# Shaping a minibinder for an IrrE N-terminal-like domain

The binder covers a set of strands and adjoining loops on an IrrE N-terminal-like domain-containing protein from Clostridia. This surface mixes aromatic and other nonpolar side chains with acidic groups and exposed backbone. The starting minibinder has 66 residues and meets it with three strands, a helix and several loops.

Target sequence: MTKDEITRIAQKLRNTYHVTEPEKLCQILDIWYDYMPMGTETDCIKGFINRSNRCYCIIINDDLPEELKRIIMFHEIGHYALKHMSKTICTFKDYGIYNVISDTENEANLFVAEYLLDSEETMRTLRETNSFFQTAAILNVPPEILDYKWRMLSYYKRLAGQSPIQVNSDCLKRIQIAGNS

Starting binder: RRREIALALFLQEDNDDELQEFAPHLNPEQRRAALDVVRDAKREGRRGFVFIMLRNDKLDIHVRIR

This is the structural model for those sequences.
């Protein structure tokens, strides 16, 4: 899927419904969601989406900080919106080999960045603070999501260069949970 | 050493394939417990899901009815 298509899908959802709370977006999209404790280890499950026929369910790790729960739920909604699910039934497709949707993690992260962050506001905040990490804090996103926004701004030729960090597509899956380190 | 594994099953759907794929991760006692919970949850014919997680060799099963 192209970056232009991702932007279009994210902006369409945002402009149609004007929703900043991911649970409300799930309700609008008829996606079941719930919270289950899944631990706080670095390799714990952060969340997942499952589909059977036309039923969709997002499960988020209840042990995460609230701000991270929000980001992870938007990430899973991104998989739905970008139609990444090719009937992946569970994370235990331990044939794990078949979970090629992990190749689409970049696209889901780009979706979150485009959904949550307005381009003009992001550029303004970067200019005013002259600080990547302070900008992420002001915009209330993990630095990893601001990095993905930077990639989109660079793609549209609105910024030059790269952000101070360069994260992998699994950055949200590997994020450390504050307070337990 | 294995990461956590989890499954969400929709009560209104046929789950035999999903349970068969999950079963090799379970010992016989755990397998019986999971099958019994899913069967019992399906008996009322209501919509919902069953969340099954294996973490540190412990099985955790939750049922949610719509």

All structures and effects on binding here are a model's plausible guesses, not measurements. Each variant is compared with the parent sequence, the best design up to that point. Target residues are labelled as such, and all others belong to the binder.

## The helix and strands

Which binds the target more strongly, the parent sequence or a variant with His25Leu and Arg64Tyr?

Prediction: the parent, by far. Its helix residue His25 rests on target Phe92, while Arg64, in the third strand, lies against target Met36 and forms a salt bridge with target Asp34. Tyrosine cannot supply that charge, which may matter, but the variant has no reliable pose from which to judge either change.

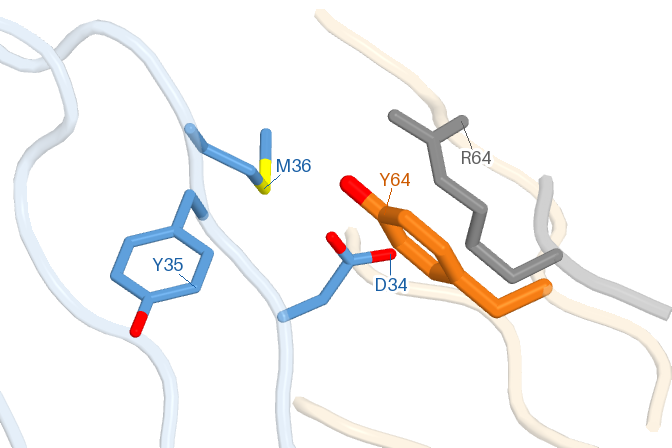
Arg64Tyr near target Asp34 and Met36, with the old side chain gray, the new one orange and target residues blue. Throughout, dashed lines are the polar contacts of just the one model drawn; a bond that most other predictions lack is treated as absent in the text.

Is Phe51Ala with His62Gln an improvement or a regression in binding?

Prediction: a regression. Phe51, in the second strand, sits among target Met36, Met38, Phe48 and Ile59, whereas alanine reaches only Met36. Position 62, in the third strand, touches target Met36 as either residue, so emptying the nonpolar patch is the likelier cause.

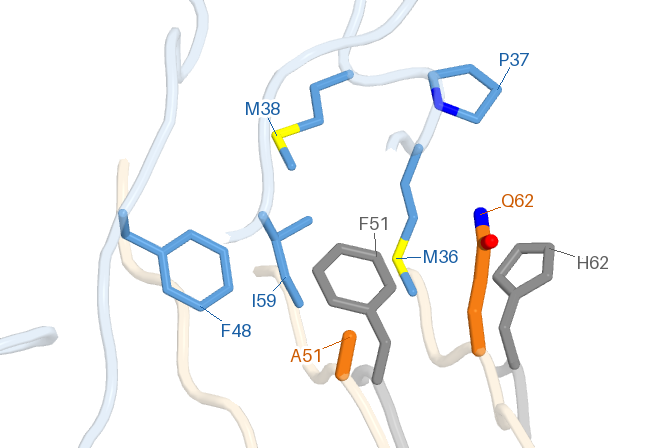
Phe51Ala and His62Gln beside target Met36, Met38, Phe48 and Ile59.

Does Leu7Val with His62Gln make a weaker or stronger partner for the target?

Prediction: stronger. In the first strand, position 7 trades target Ile89 for target Cys90 and Phe92, while Gln62 keeps the contact with target Met36. Valine's branched side chain suits strands and may seat this one better, although neither change is tested alone. Both enter the parent sequence.

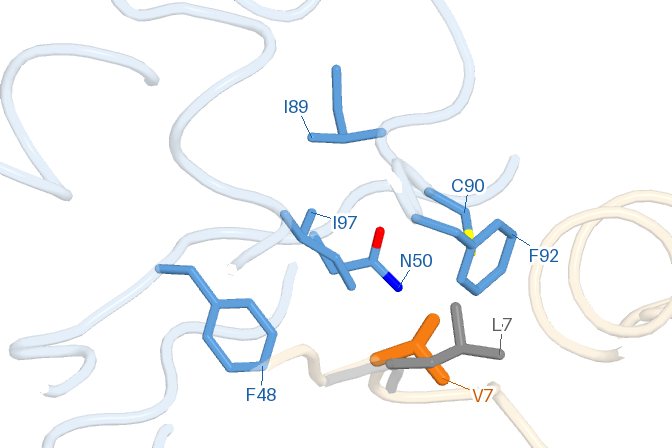
Leu7Val near target Ile89, Cys90 and Phe92.

## The loops and aromatic contacts

Rank Gln12Leu with Glu21Tyr against this new parent: which binds more strongly?

Prediction: the parent, by a wide margin. Loop residue Gln12 only grazes target Trp32 and Cys55, and leucine finds no lasting partner. On the helix, Glu21 lies against target Phe92, but tyrosine meets target Cys90 and Lys93 instead. The binder shifts and Phe10 loses target Tyr56 and Cys57, suggesting that the added nonpolar surface disturbs the fit.

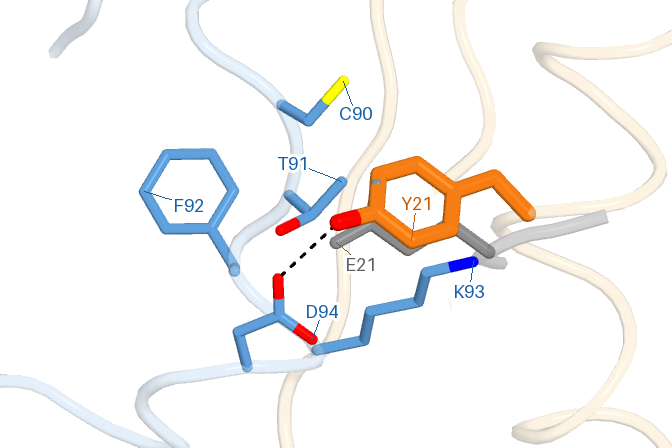
Glu21Tyr near target Cys90, Phe92 and Lys93.

Does changing both chain ends, with Arg1Gly and Arg66Glu, improve binding or set it back?

Prediction: a large setback. Position 1 hardly meets the target in either form. Glu66 still lies on target Trp32 but lacks arginine's hydrogen bond to the backbone of target Tyr33, and the binder moves. A negative charge may be unwelcome so close to target Asp34.

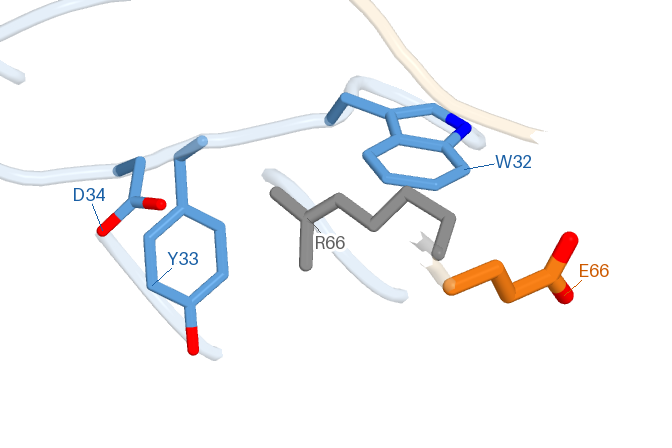
Arg66Glu beside target Trp32, Tyr33 and Asp34.

Is the variant with Phe10Gln and Glu18Ile a weaker or stronger partner?

Prediction: much weaker. Phe10, in the first strand, spreads across target Trp32, Ser52, Cys55, Tyr56 and Cys57. Glutamine keeps only the cysteines, and its new hydrogen bond to the Cys55 backbone probably cannot replace a broad ring. Helix position 18 also moves from target Cys90 to Ile89, so the loss may be shared.

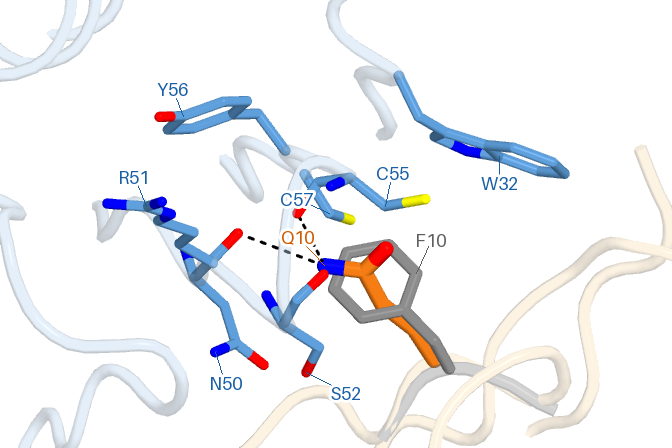
Phe10Gln among target Trp32, Ser52, Cys55, Tyr56 and Cys57.

Which holds the target more tightly, Phe22Leu with Phe51Tyr or the parent sequence?

Prediction: the parent, by far. Helix position 22 leaves target Phe92 for Thr88. Tyr51 keeps target Met36, Met38 and Phe48 but loses Ile59, and the binder settles differently. The extra hydroxyl may fit poorly in these nonpolar surroundings, though the helix change could also contribute.

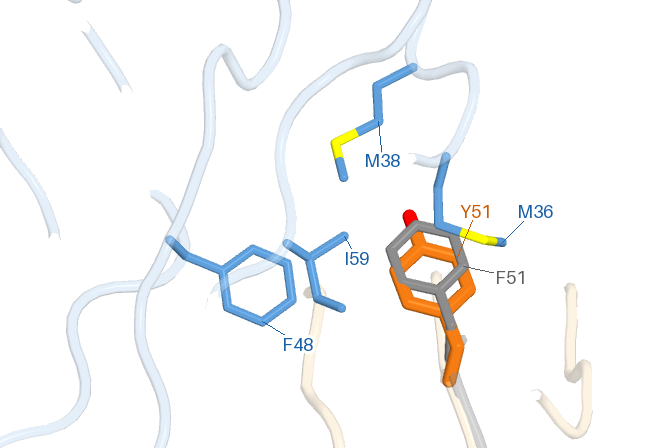
Phe51Tyr among target Met36, Met38, Phe48 and Ile59.

## The N-terminal segment and its neighbors

In terms of binding, is Arg2Lys with Phe22Ile a step forward or back?

Prediction: a step back. Position 2 merely brushes the target, at Asp43 before and Lys93 after, and Ile22 retains the contact with target Phe92. Farther away, Glu4 loses its hold on target Cys44 and Ile45. The contacts at the changed positions do not explain why.

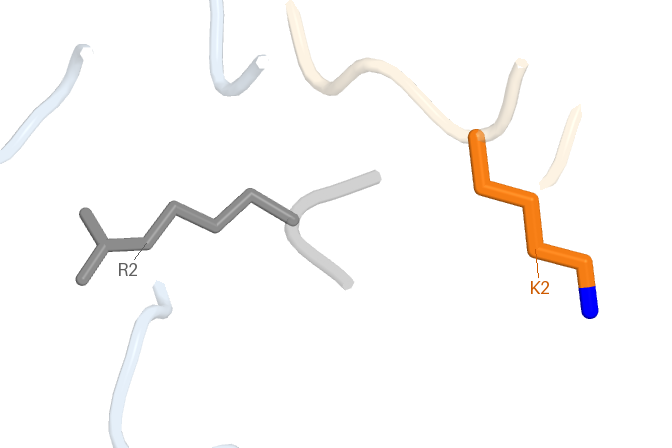
Arg2Lys, with the old binder laid onto the new pose and no target residue close enough to draw.

Do Glu4Trp and Glu18Val make a weaker or stronger partner?

Prediction: far weaker. Loop residue Glu4 nestles against target Cys44 and Ile45 and hydrogen-bonds to the Ile45 backbone. Tryptophan bonds to the backbone of target Asp43 instead and lies against target Ile45 and Phe92, while Val7 and Phe22 both lose Phe92. The large ring may crowd this corner. Position 18 also swaps target Cys90 for Thr88.

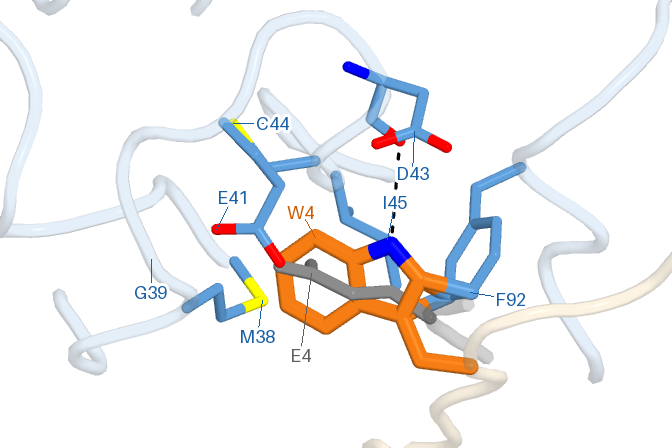
Glu4Trp near target Asp43, Cys44, Ile45 and Phe92.

How does Arg2Pro with Ile5Val rank against the parent sequence for binding?

Prediction: they look equivalent, and the parent stays. Position 2 remains peripheral, while strand position 5 moves from target Tyr95 to Thr91. Glu4 and Ala6 gain backbone hydrogen bonds with target Phe92 and Cys90, respectively, perhaps offsetting the loss of Val7 and Phe22 contacts in the same stretch.

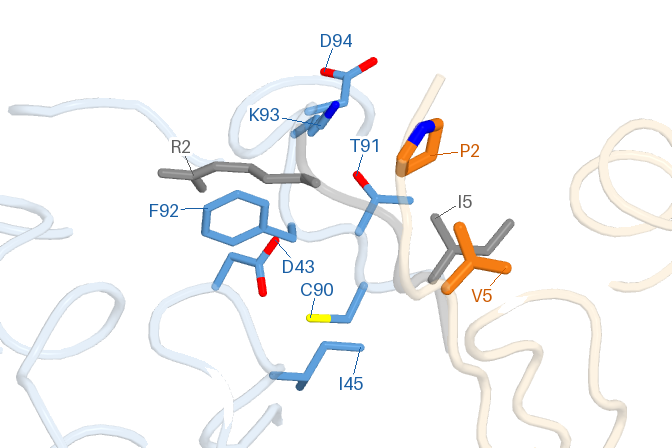
Ile5Val and Arg2Pro near target Cys90, Thr91 and Phe92.

Is Arg3Thr with Ala8Gln an improvement or a regression?

Prediction: a large regression. Loop position 3 has no stable partner either way. Ala8, in the first strand, sits on target Phe48 and makes a backbone hydrogen bond to target Asn50. Glutamine gives up both for target Cys57, and Ala6 also loses target Phe48. There seems to be too little room for a long side chain.

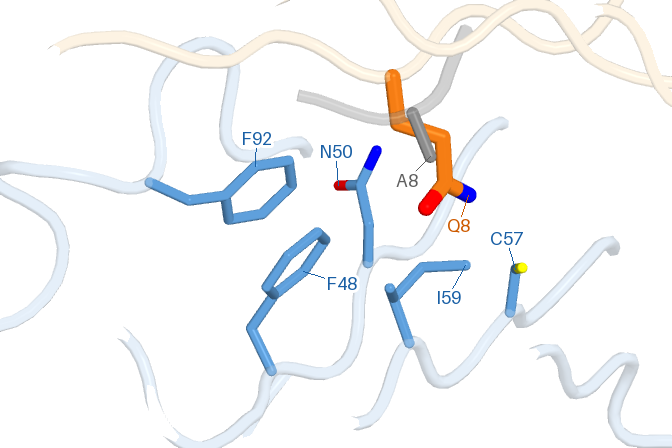
Ala8Gln near target Phe48, Asn50 and Cys57.

Is the Arg1Lys and Phe51Leu variant a weaker or stronger partner?

Prediction: much weaker. Position 1 still only skims target Tyr95. Leu51 keeps target Met36, Phe48 and Ile59 but misses Met38, and Glu4 loses its bond to the target Ile45 backbone. Alanine, tyrosine and leucine each leave part of this patch uncovered, suggesting that it needs phenylalanine's particular shape.

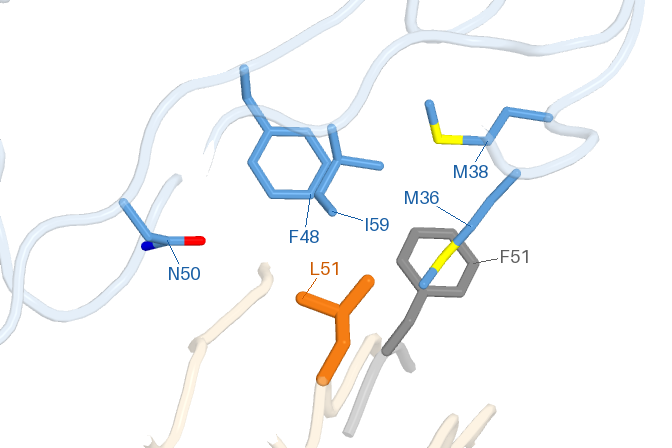
Phe51Leu among target Met36, Met38, Phe48 and Ile59.

Which binds more strongly, Arg3Asn with Ala6Gly or the parent sequence?

Prediction: the parent, by a long way. Asn3 only brushes target Lys93. Glycine removes the methyl group that Ala6 rests on target Phe48, and the binder shifts, with Gly6 forming a backbone hydrogen bond to target Cys90. Lost packing and a more flexible first strand are plausible causes.

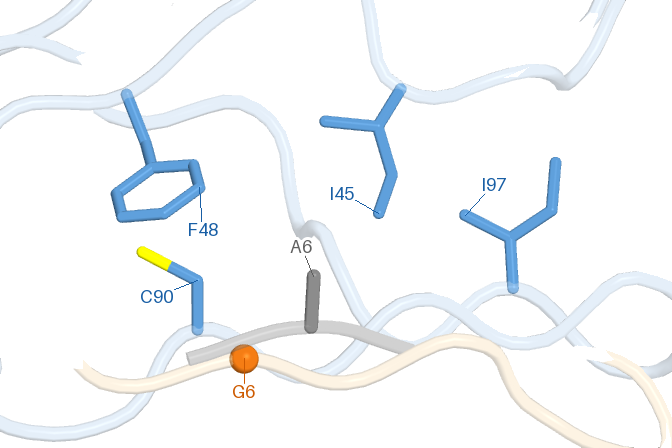
Ala6Gly near target Phe48 and Cys90.

## The polar rim

Do the loop changes Gln12Gly and Glu13Arg improve binding or set it back?

Prediction: a large setback. Glu13 touches target Ser52 and Asn53 and hydrogen-bonds to Asn53, whereas arginine touches and bonds to Ser52 alone. Gly12 loses glutamine's faint contacts. Either the lost Asn53 bond or a looser loop could be responsible.

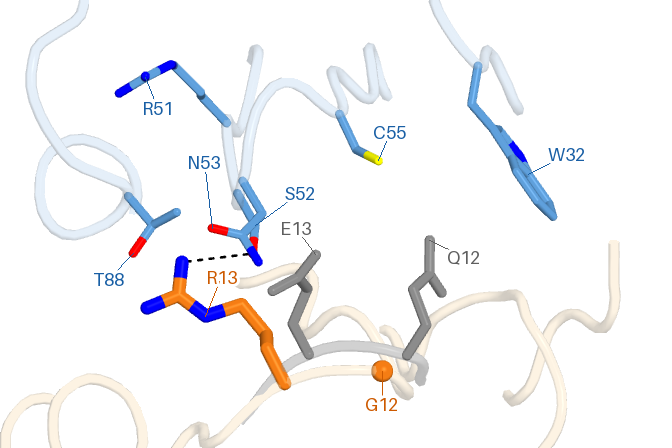
Glu13Arg and Gln12Gly near target Trp32, Ser52, Asn53 and Cys55.

Do Glu4Gln and Glu18Gln make a weaker or stronger partner?

Prediction: stronger. Gln4 preserves glutamate's contacts with target Cys44 and Ile45 and adds a hydrogen bond to the target Met38 backbone. An amide can donate such bonds, and it avoids the negative charge that lies near target Glu41 in the starting design. Gln18 lets go of target Cys90, and Val7 and Phe22 leave target Phe92. Position 4 offers the clearer explanation, but its effect is not isolated. Both changes join the parent sequence.

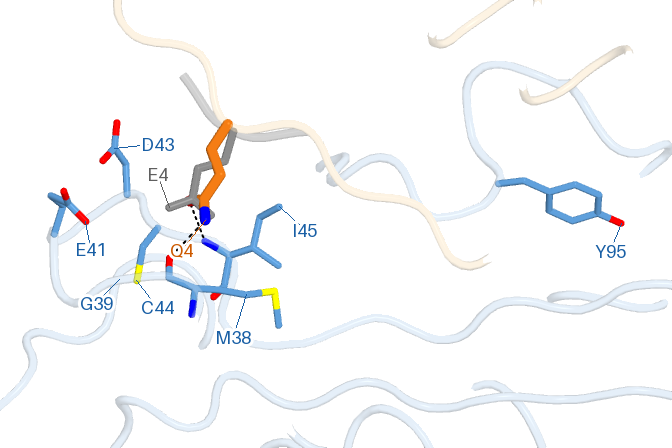
Glu4Gln beside target Met38, Glu41, Cys44 and Ile45.

Rank Glu13Asn with Arg55Lys against this updated parent: which binds more strongly?

Prediction: neither, so the parent is kept. Asn13 makes the same hydrogen bonds to target Ser52 and Asn53 that Glu13 now does. In the second strand, Lys55 retains arginine's bond to the target Met38 backbone and its salt bridge with target Glu41. Both pack less closely, but preserving the polar links appears to be enough.

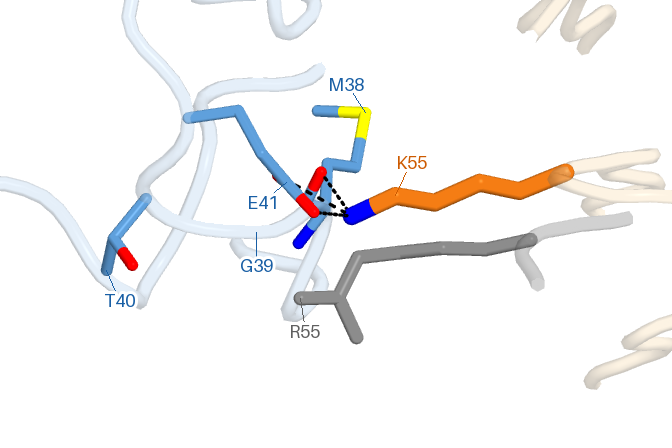
Arg55Lys near target Met38 and Glu41.

## What the predictions favor

The best design carries Glu4Gln, Leu7Val, Glu18Gln and His62Gln. It is predicted to bind far better than the starting binder, with a confidently modelled interface.

Best binder: RRRQIAVALFLQEDNDDQLQEFAPHLNPEQRRAALDVVRDAKREGRRGFVFIMLRNDKLDIQVRIR

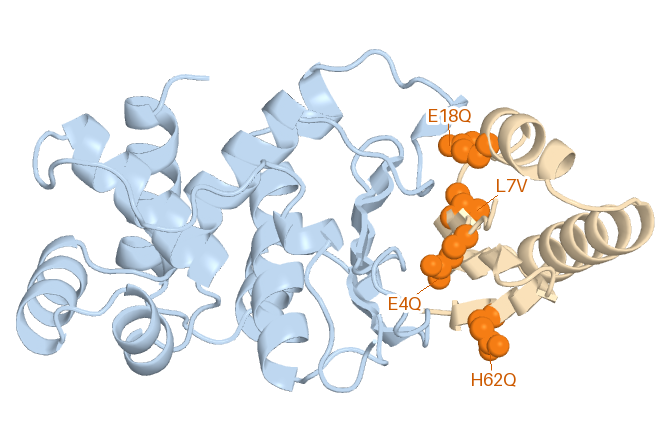
The whole complex, with the target pale blue, the binder pale orange and the side chains that differ from the start as orange spheres.

Because the changes come in pairs, preferences at single positions are inferences. At the center, the predictions favor Phe51 on target Met36, Met38, Phe48 and Ile59, with Phe49 and Met53 alongside, and Phe10 across the target strands around Cys55 and Cys57. Positions 6 and 8 suit alanine, whose small side chain fits against target Phe48. Valine at 7 and glutamine at 18 and 62 accompany the predicted gains, though their separate roles are uncertain.

Around the rim, the predictions favor glutamine at 4 to bond with the target backbone, and glutamate or asparagine at 13 for target Ser52 and Asn53. They suggest a positive charge at 55 for target Glu41, arginine at 64 for target Asp34, and arginine at 66 against target Trp32.

They argue against replacing Phe10 or Phe51, shrinking Ala6, enlarging Ala8, putting a bulky ring at 4 or 21, or placing negative charge beside the target's acidic residues.